# A nanobody at the helical face of RsbW

The starting design was a nanobody (VHH) whose three CDR loops and a few framework residues lay against a largely helical surface of RsbW, a serine/threonine-protein kinase from Eubacteriales. Every structure and binding change described here is a computational prediction, and none was observed in an experiment.

Target sequence: MLLFKKEIVGANPQMVRGLVREIMECIESWHHLEEEEDYEFRLIINELIVNGIVHGNKCFDDKVLTVIVHALDDNTISICIRDQGGGFNYREIERGIFPCDSFLLLERGRGLKIVQSICDDIKFSKNGSWISVKKSIKS

Starting nanobody: EVQLVESGGGLVQPGRSLTLSCAASGFTISGYDVGWYRQAPGKQRELVAAILGKRIFYADSVKGRFTISRDNAKNSIYLQMNSLRPEDTALYYCAAVDQRDFFNDYWGQGTQVTVSS

Modelled complex:
Amino acid sequence: MLLFKKEIVGANPQMVRGLVREIMECIESWHHLEEEEDYEFRLIINELIVNGIVHGNKCFDDKVLTVIVHALDDNTISICIRDQGGGFNYREIERGIFPCDSFLLLERGRGLKIVQSICDDIKFSKNGSWISVKKSIKS
Amino acid sequence: EVQLVESGGGLVQPGRSLTLSCAASGFTISGYDVGWYRQAPGKQRELVAAILGKRIFYADSVKGRFTISRDNAKNSIYLQMNSLRPEDTALYYCAAVDQRDFFNDYWGQGTQVTVSS
């Protein structure tokens, strides 16, 4: 069952809080989360979105970030993030400005190993522009 | 004034141990994720160990040798480093990240650890 889908052009770090909140509201409408589960889902979703914005799209304003969330069964969620890595906005590069640099210090070294330690399964596309995470709800 | 202050760094021989401490002031570390990062000269900063809610993370390079802990009563974070190697030489930073707002974070100035014979 589709719980959430959004395509965002020119996503940036200031949007992350709102996007995480929107996704969490959809998940919580479908299934109750205990406090620790809520925290873990927020952490996973935050890390995946930041990875797509910072490392995939590099905060370029013409790149699309796609977020898809499915309920796979009564207790299992799939979270998919796709970016358009490999492109660039030469205007930003010419100015030498990457406003995303050092934005989330816990995630600098990275982020995806933390997600891997918390989720049930993580899969990557060949070029890394697509990440799929599965996580079960125990409550 | 909000601060994280690291201590316990120094010069040590390979195979020896050090304990790093990080004292927080101006806020309480309860409700924060806490971690240790390191940066060697010419390299990018890397996450070494973290307490993330109820879970503990270690980088593969330090698993079984390093132990992160926290003491909320003393408002402090620790890194026990055993079996030190030359490749552990780096500037070590502690960090705390608000569990309710991952963009609200605090960082220490760092403490140097040098492992050489």

Residues are numbered sequentially along each chain, without an antibody numbering scheme. In the binder's CDR3, F102 sat among target Y39, R42, L43 and N46, while D101 formed a salt bridge with target R17. Binder D33 and Q99 also met target Y39. CDR2 reached from the target's acidic E36 and E40 across to its hydrophobic I114 and I118. Each mutant was made from, and compared with, the best design so far, called the incumbent.

## The CDR3 tip and the CDR2 edge

The first mutant combined D101→R and F102→R in the binder, and the calculation strongly disfavored it. No reliable pose emerged, so only the old contacts can guide an explanation. An arginine at 101 would face target R17 with a like charge, and one at 102 would put another positive charge beside target R42, where an aromatic ring had fitted. Either could have done the damage, and the starting design stayed.

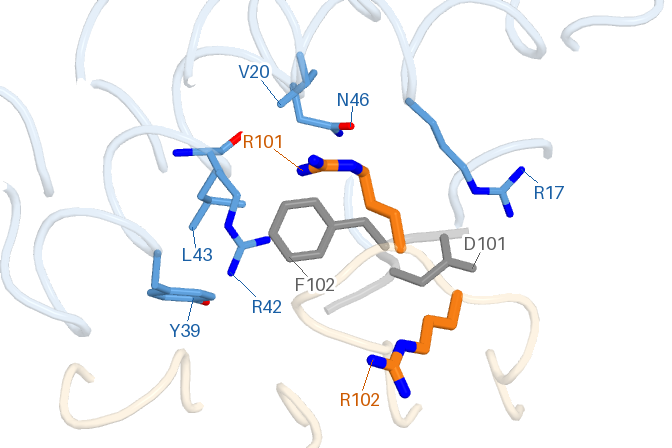
D101→R and F102→R overlaid on the earlier pose near target R17, Y39, R42, L43 and N46, with old side chains gray, new ones orange and target residues blue. Only one of the repeated predictions is pictured each time, with dashes for its possible hydrogen bonds; the text counts only contacts that most of the models share.

K54→S made no appreciable difference to the calculation and was not kept. The lysine had rested against target E36, and the serine hydrogen-bonded to the same residue. Elsewhere, binder R45 and W107 gained contact with target E107, while binder D60 lost its salt bridge to target K113. These exchanges may have roughly cancelled.

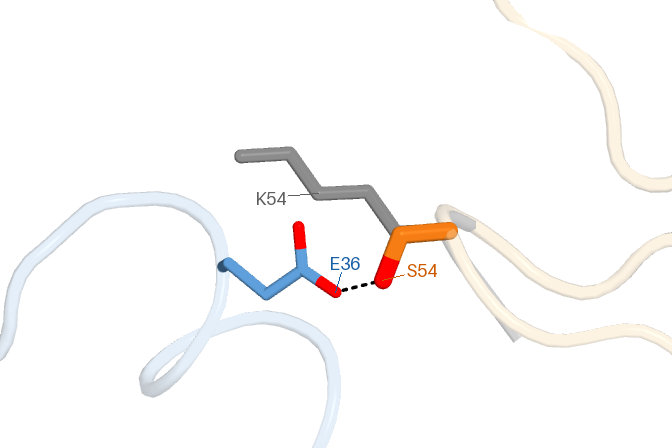
K54→S beside target E36.

Pairing K54→A with F102→E gave a mutant that was heavily disfavored and could not be placed on the target with confidence. Alanine removed most of the side chain that had touched target E36, and glutamate put a charge where the ring had lain against target Y39 and L43. Since serine had been tolerated at 54, suspicion falls more on the loss of F102, although neither edit was tested alone.

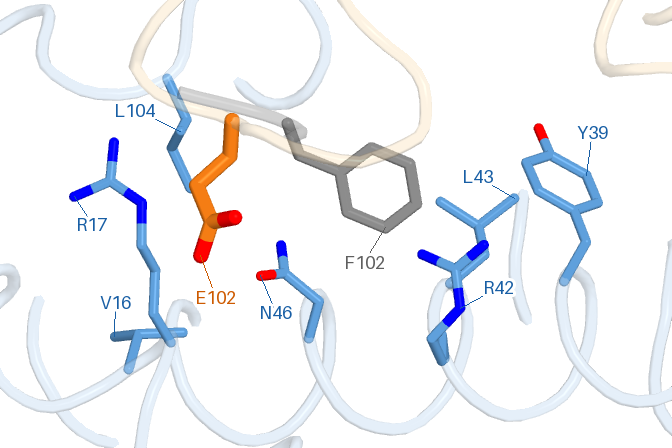
F102→E overlaid on the earlier pose, with target residues including Y39, R42, L43 and N46.

## The periphery of CDR3 and CDR2

The calculation favored D105→Q, and this mutant became the incumbent. The aspartate had only grazed target L105, and the glutamine made similarly faint contact with target L104 and L105. Binder Q44 gained a hydrogen bond to target R108, and binder R55 no longer sat near the like charge of target K135. Against that, binder L47 and F57 lost contact with target I114 and K113, respectively. A neutral amide may suit a leucine-rich neighborhood better than a carboxylate, but the local contacts were too light to settle the cause.

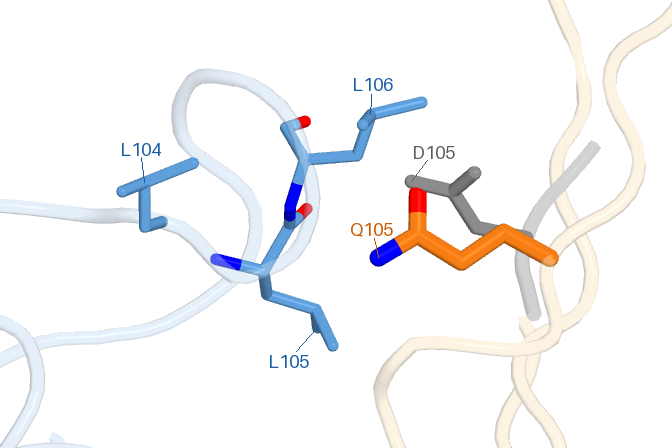
D105→Q near target L104, L105 and L106.

With R55→T, the result was level with the incumbent, which stayed in place. The arginine had formed a salt bridge with target E40 and leaned on target I118, whereas the threonine found no lasting partner. The hydrogen bond from binder Q44 to target R108 also went. Apparently the arginine contributed little on balance, as can happen when a surface salt bridge competes with water.

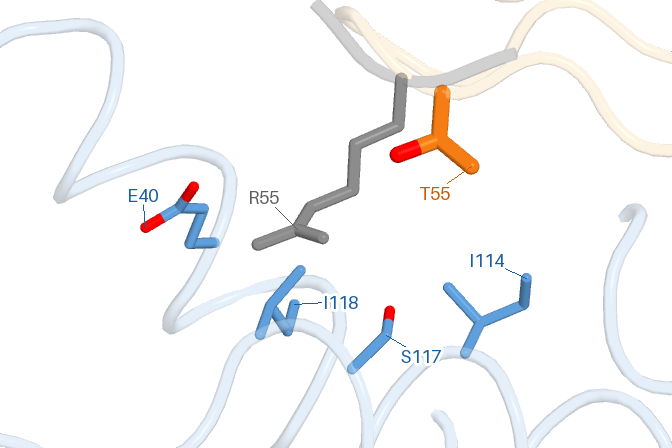
R55→T with target E40, I114, S117 and I118.

## Around target Y39 and V16

Q99→Y and F102→M, made together, were disfavored by a wide margin, and the model found no dependable pose. Binder Q99 had lain against target Y39 and made a backbone hydrogen bond to target R42, both also partners of F102. Methionine is hydrophobic but lacks a flat ring, and tyrosine is bulkier than glutamine. Lost packing at 102 and crowding at 99 are both plausible, and this mutant could not separate them.

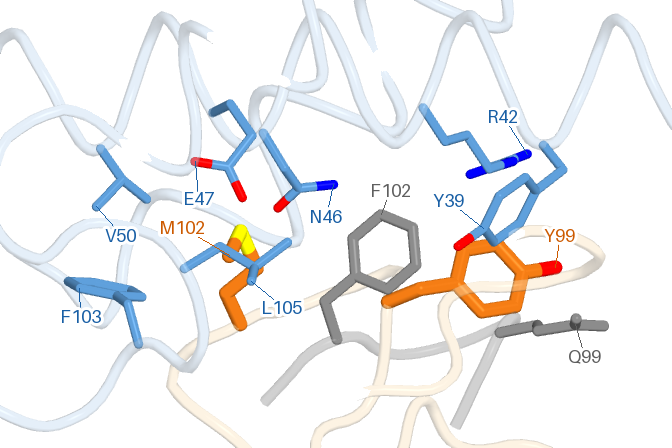
Q99→Y and F102→M among target residues including Y39, R42, N46 and V50.

F103→W was neither favored nor disfavored, so the binder kept its phenylalanine. The larger ring preserved the contacts with target V16 and R17 and extended to target P13. There seemed to be room for either aromatic residue, but touching more of the target brought no predicted gain.

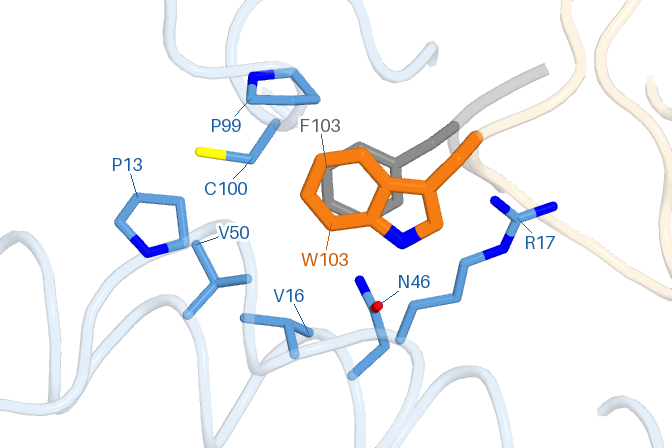
Binder F103→W near target P13, V16 and R17.

The single CDR1 edit D33→T was sharply disfavored by the calculation. The aspartate had both pressed against target Y39 and hydrogen-bonded to it, and with threonine there was no trustworthy pose. Here the loss belonged to one position. Threonine can form hydrogen bonds too, but it is neutral and branches close to the backbone, so the site probably depended on the carboxylate's reach, geometry or charge.

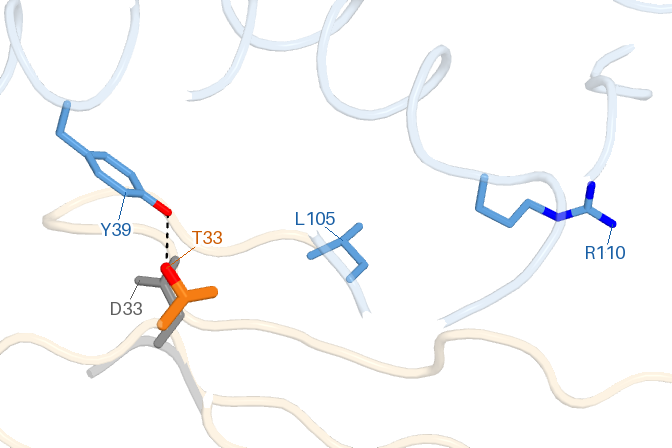
D33→T with target Y39, L105 and R110.

## The CDR3 base and the CDR2 turn

V97→T was favored by the calculation and joined Q105 in the incumbent. The valine had packed against target L105, while the similarly sized but polar threonine held no consistent contact. Binder L47 returned to target I114, binder K54 gained a backbone hydrogen bond to target E36, and binder R55 again approached target K135. Hydrogen bonds from binder Q44 to target R108 and from the binder's G53 backbone to target Y39 disappeared. This suggests a small reseating of the nanobody, but the contacts do not clearly explain the gain.

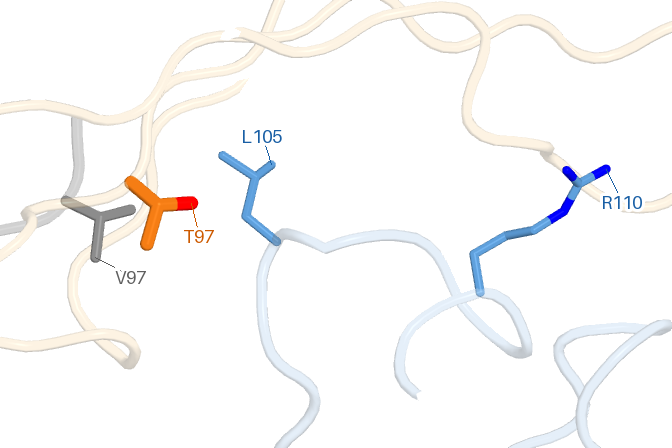
V97→T beside target L105 and R110.

Next came G53→R with R55→S, a pair that the calculation favored, and both edits were carried forward. The glycine had hardly reached target E36 and Y39. The new arginine lay along target E35, E36 and Y39 and formed salt bridges with both glutamates. At 55, the serine merely brushed target I118, giving up the salt bridge to target E40 and a hydrogen bond to the backbone of target S117, but also removing a positive charge near target K135. Binder K54 lost its backbone hydrogen bond to target E36.

In effect, the loop's arginine moved from a site of mixed charge to an acidic patch. That is a reasonable account of the gain, and it fits the earlier indifference to threonine at 55, though neither edit was isolated.

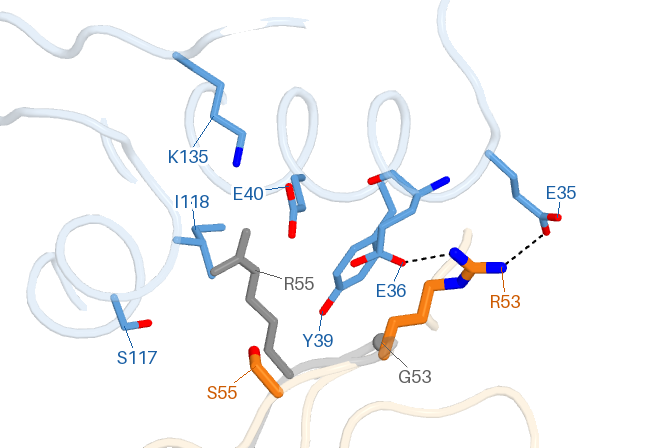
G53→R and R55→S with target E35, E36, Y39, E40, S117, I118 and K135.

At the neighboring position, L52→Y was disfavored. Like the leucine, the tyrosine contacted target I114, and it added a hydrogen bond to target S117. The extra bond may not have repaid the cost of fitting a larger, more polar side chain against a hydrophobic surface. Leucine stayed.

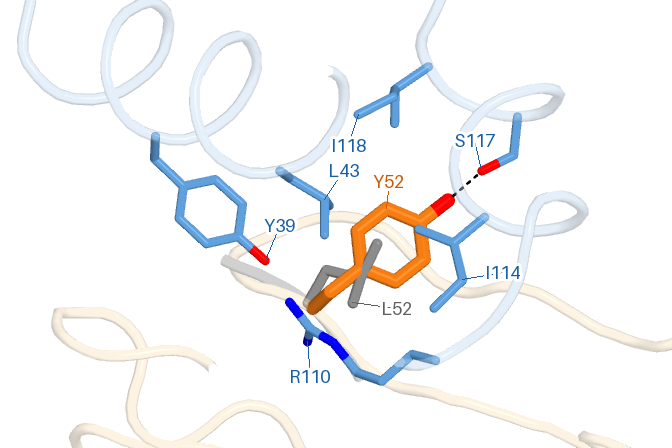
L52→Y near target L43, I114, S117 and I118.

## CDR3 against target R110, R17 and Y39

The calculation strongly disfavored T97→A combined with D101→N, and no convincing pose was found. In the incumbent, T97 had by now settled against target R110, while D101 still paired with target R17. Alanine would trim the first contact, and asparagine would remove the charge behind the second. Both mutants that altered D101 fared very badly, which suggests that its salt bridge mattered, but each carried another edit.

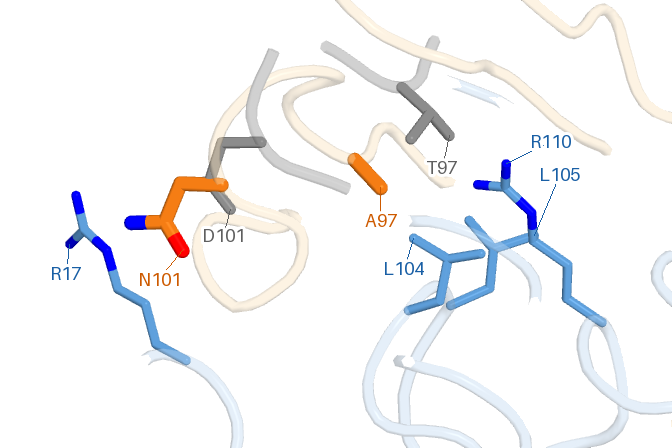
T97→A and D101→N with target R17, L104, L105 and R110.

T97→W came out about even with the incumbent and was not adopted. Tryptophan lay against target R110 as threonine had, and binder R53 gained a backbone hydrogen bond to target Y39. Position 97 evidently had room for a much larger side chain, without any computed benefit from filling it.

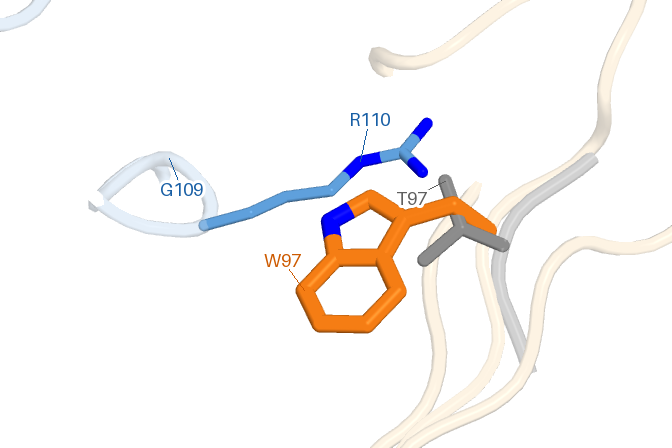
T97→W beside target G109 and R110.

Q99→R was disfavored by the calculation. The arginine retained both the packing against target Y39 and the backbone hydrogen bond to target R42, so the contacts offered no explanation.

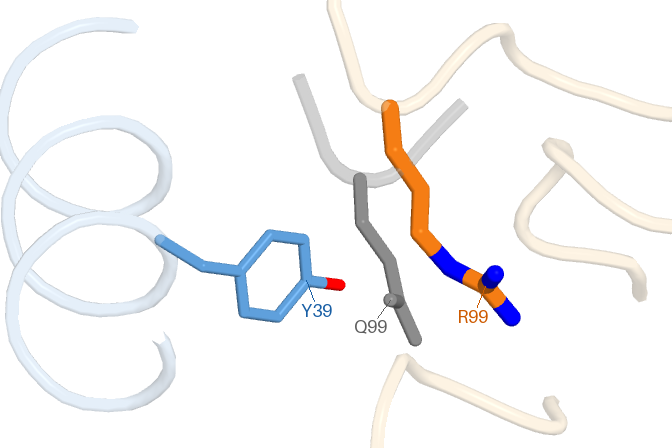
Q99→R against target Y39.

The oppositely charged edit, Q99→E, was also disfavored, again with the same contacts to target Y39 and R42. Simple repulsion would not readily account for both results. Glutamate is nearly the same shape as glutamine, so one inference is that a charge of either sign was costly when partly shielded from water beside the target's tyrosine.

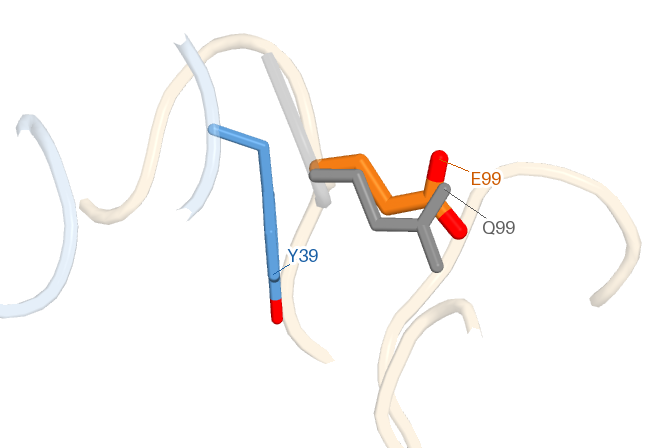
Q99→E against target Y39.

## The interface as a whole

The best design overall carried G53→R, R55→S, V97→T and D105→Q. The calculation strongly favored it over the start, although confidence in its predicted interface was only moderate.

Final nanobody: EVQLVESGGGLVQPGRSLTLSCAASGFTISGYDVGWYRQAPGKQRELVAAILRKSIFYADSVKGRFTISRDNAKNSIYLQMNSLRPEDTALYYCAATDQRDFFNQYWGQGTQVTVSS

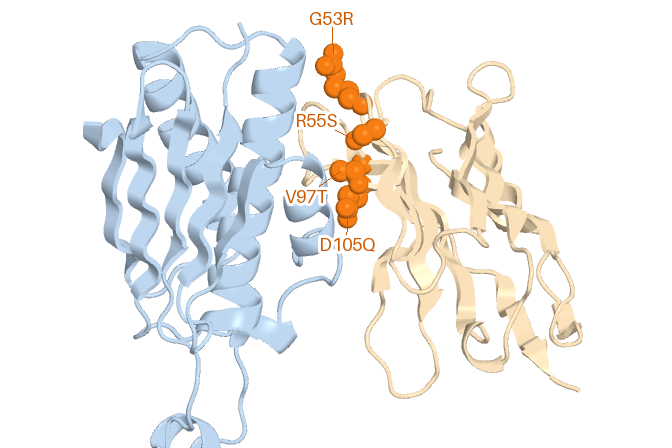
The whole final complex, with the target pale blue, the binder pale orange and the side chains that differ from the start as orange spheres.

The predictions favored a binder built around target Y39, with aspartate at 33, neutral glutamine at 99 and phenylalanine at 102. Around that center they favored complementary charges: binder R53 with target E35 and E36, binder D101 with target R17, and binder D33 with target R110. Binder R100 also paired with target E35, though it was never varied. Single edits supported D33 and Q99 directly, whereas the case for R53, D101 and F102 rested on double mutants.

At the flanks, the predictions favored leucine at 52 against target I114, threonine over valine at 97, and glutamine over aspartate at 105. Position 103 accepted either aromatic ring tried against target V16, and 54 and 55 tolerated small polar residues. They argued against threonine at 33, tyrosine at 52, either charge at 99, and combinations that removed the acid at 101 or the ring at 102. Extra bulk or an extra hydrogen bond was not enough by itself to improve predicted binding.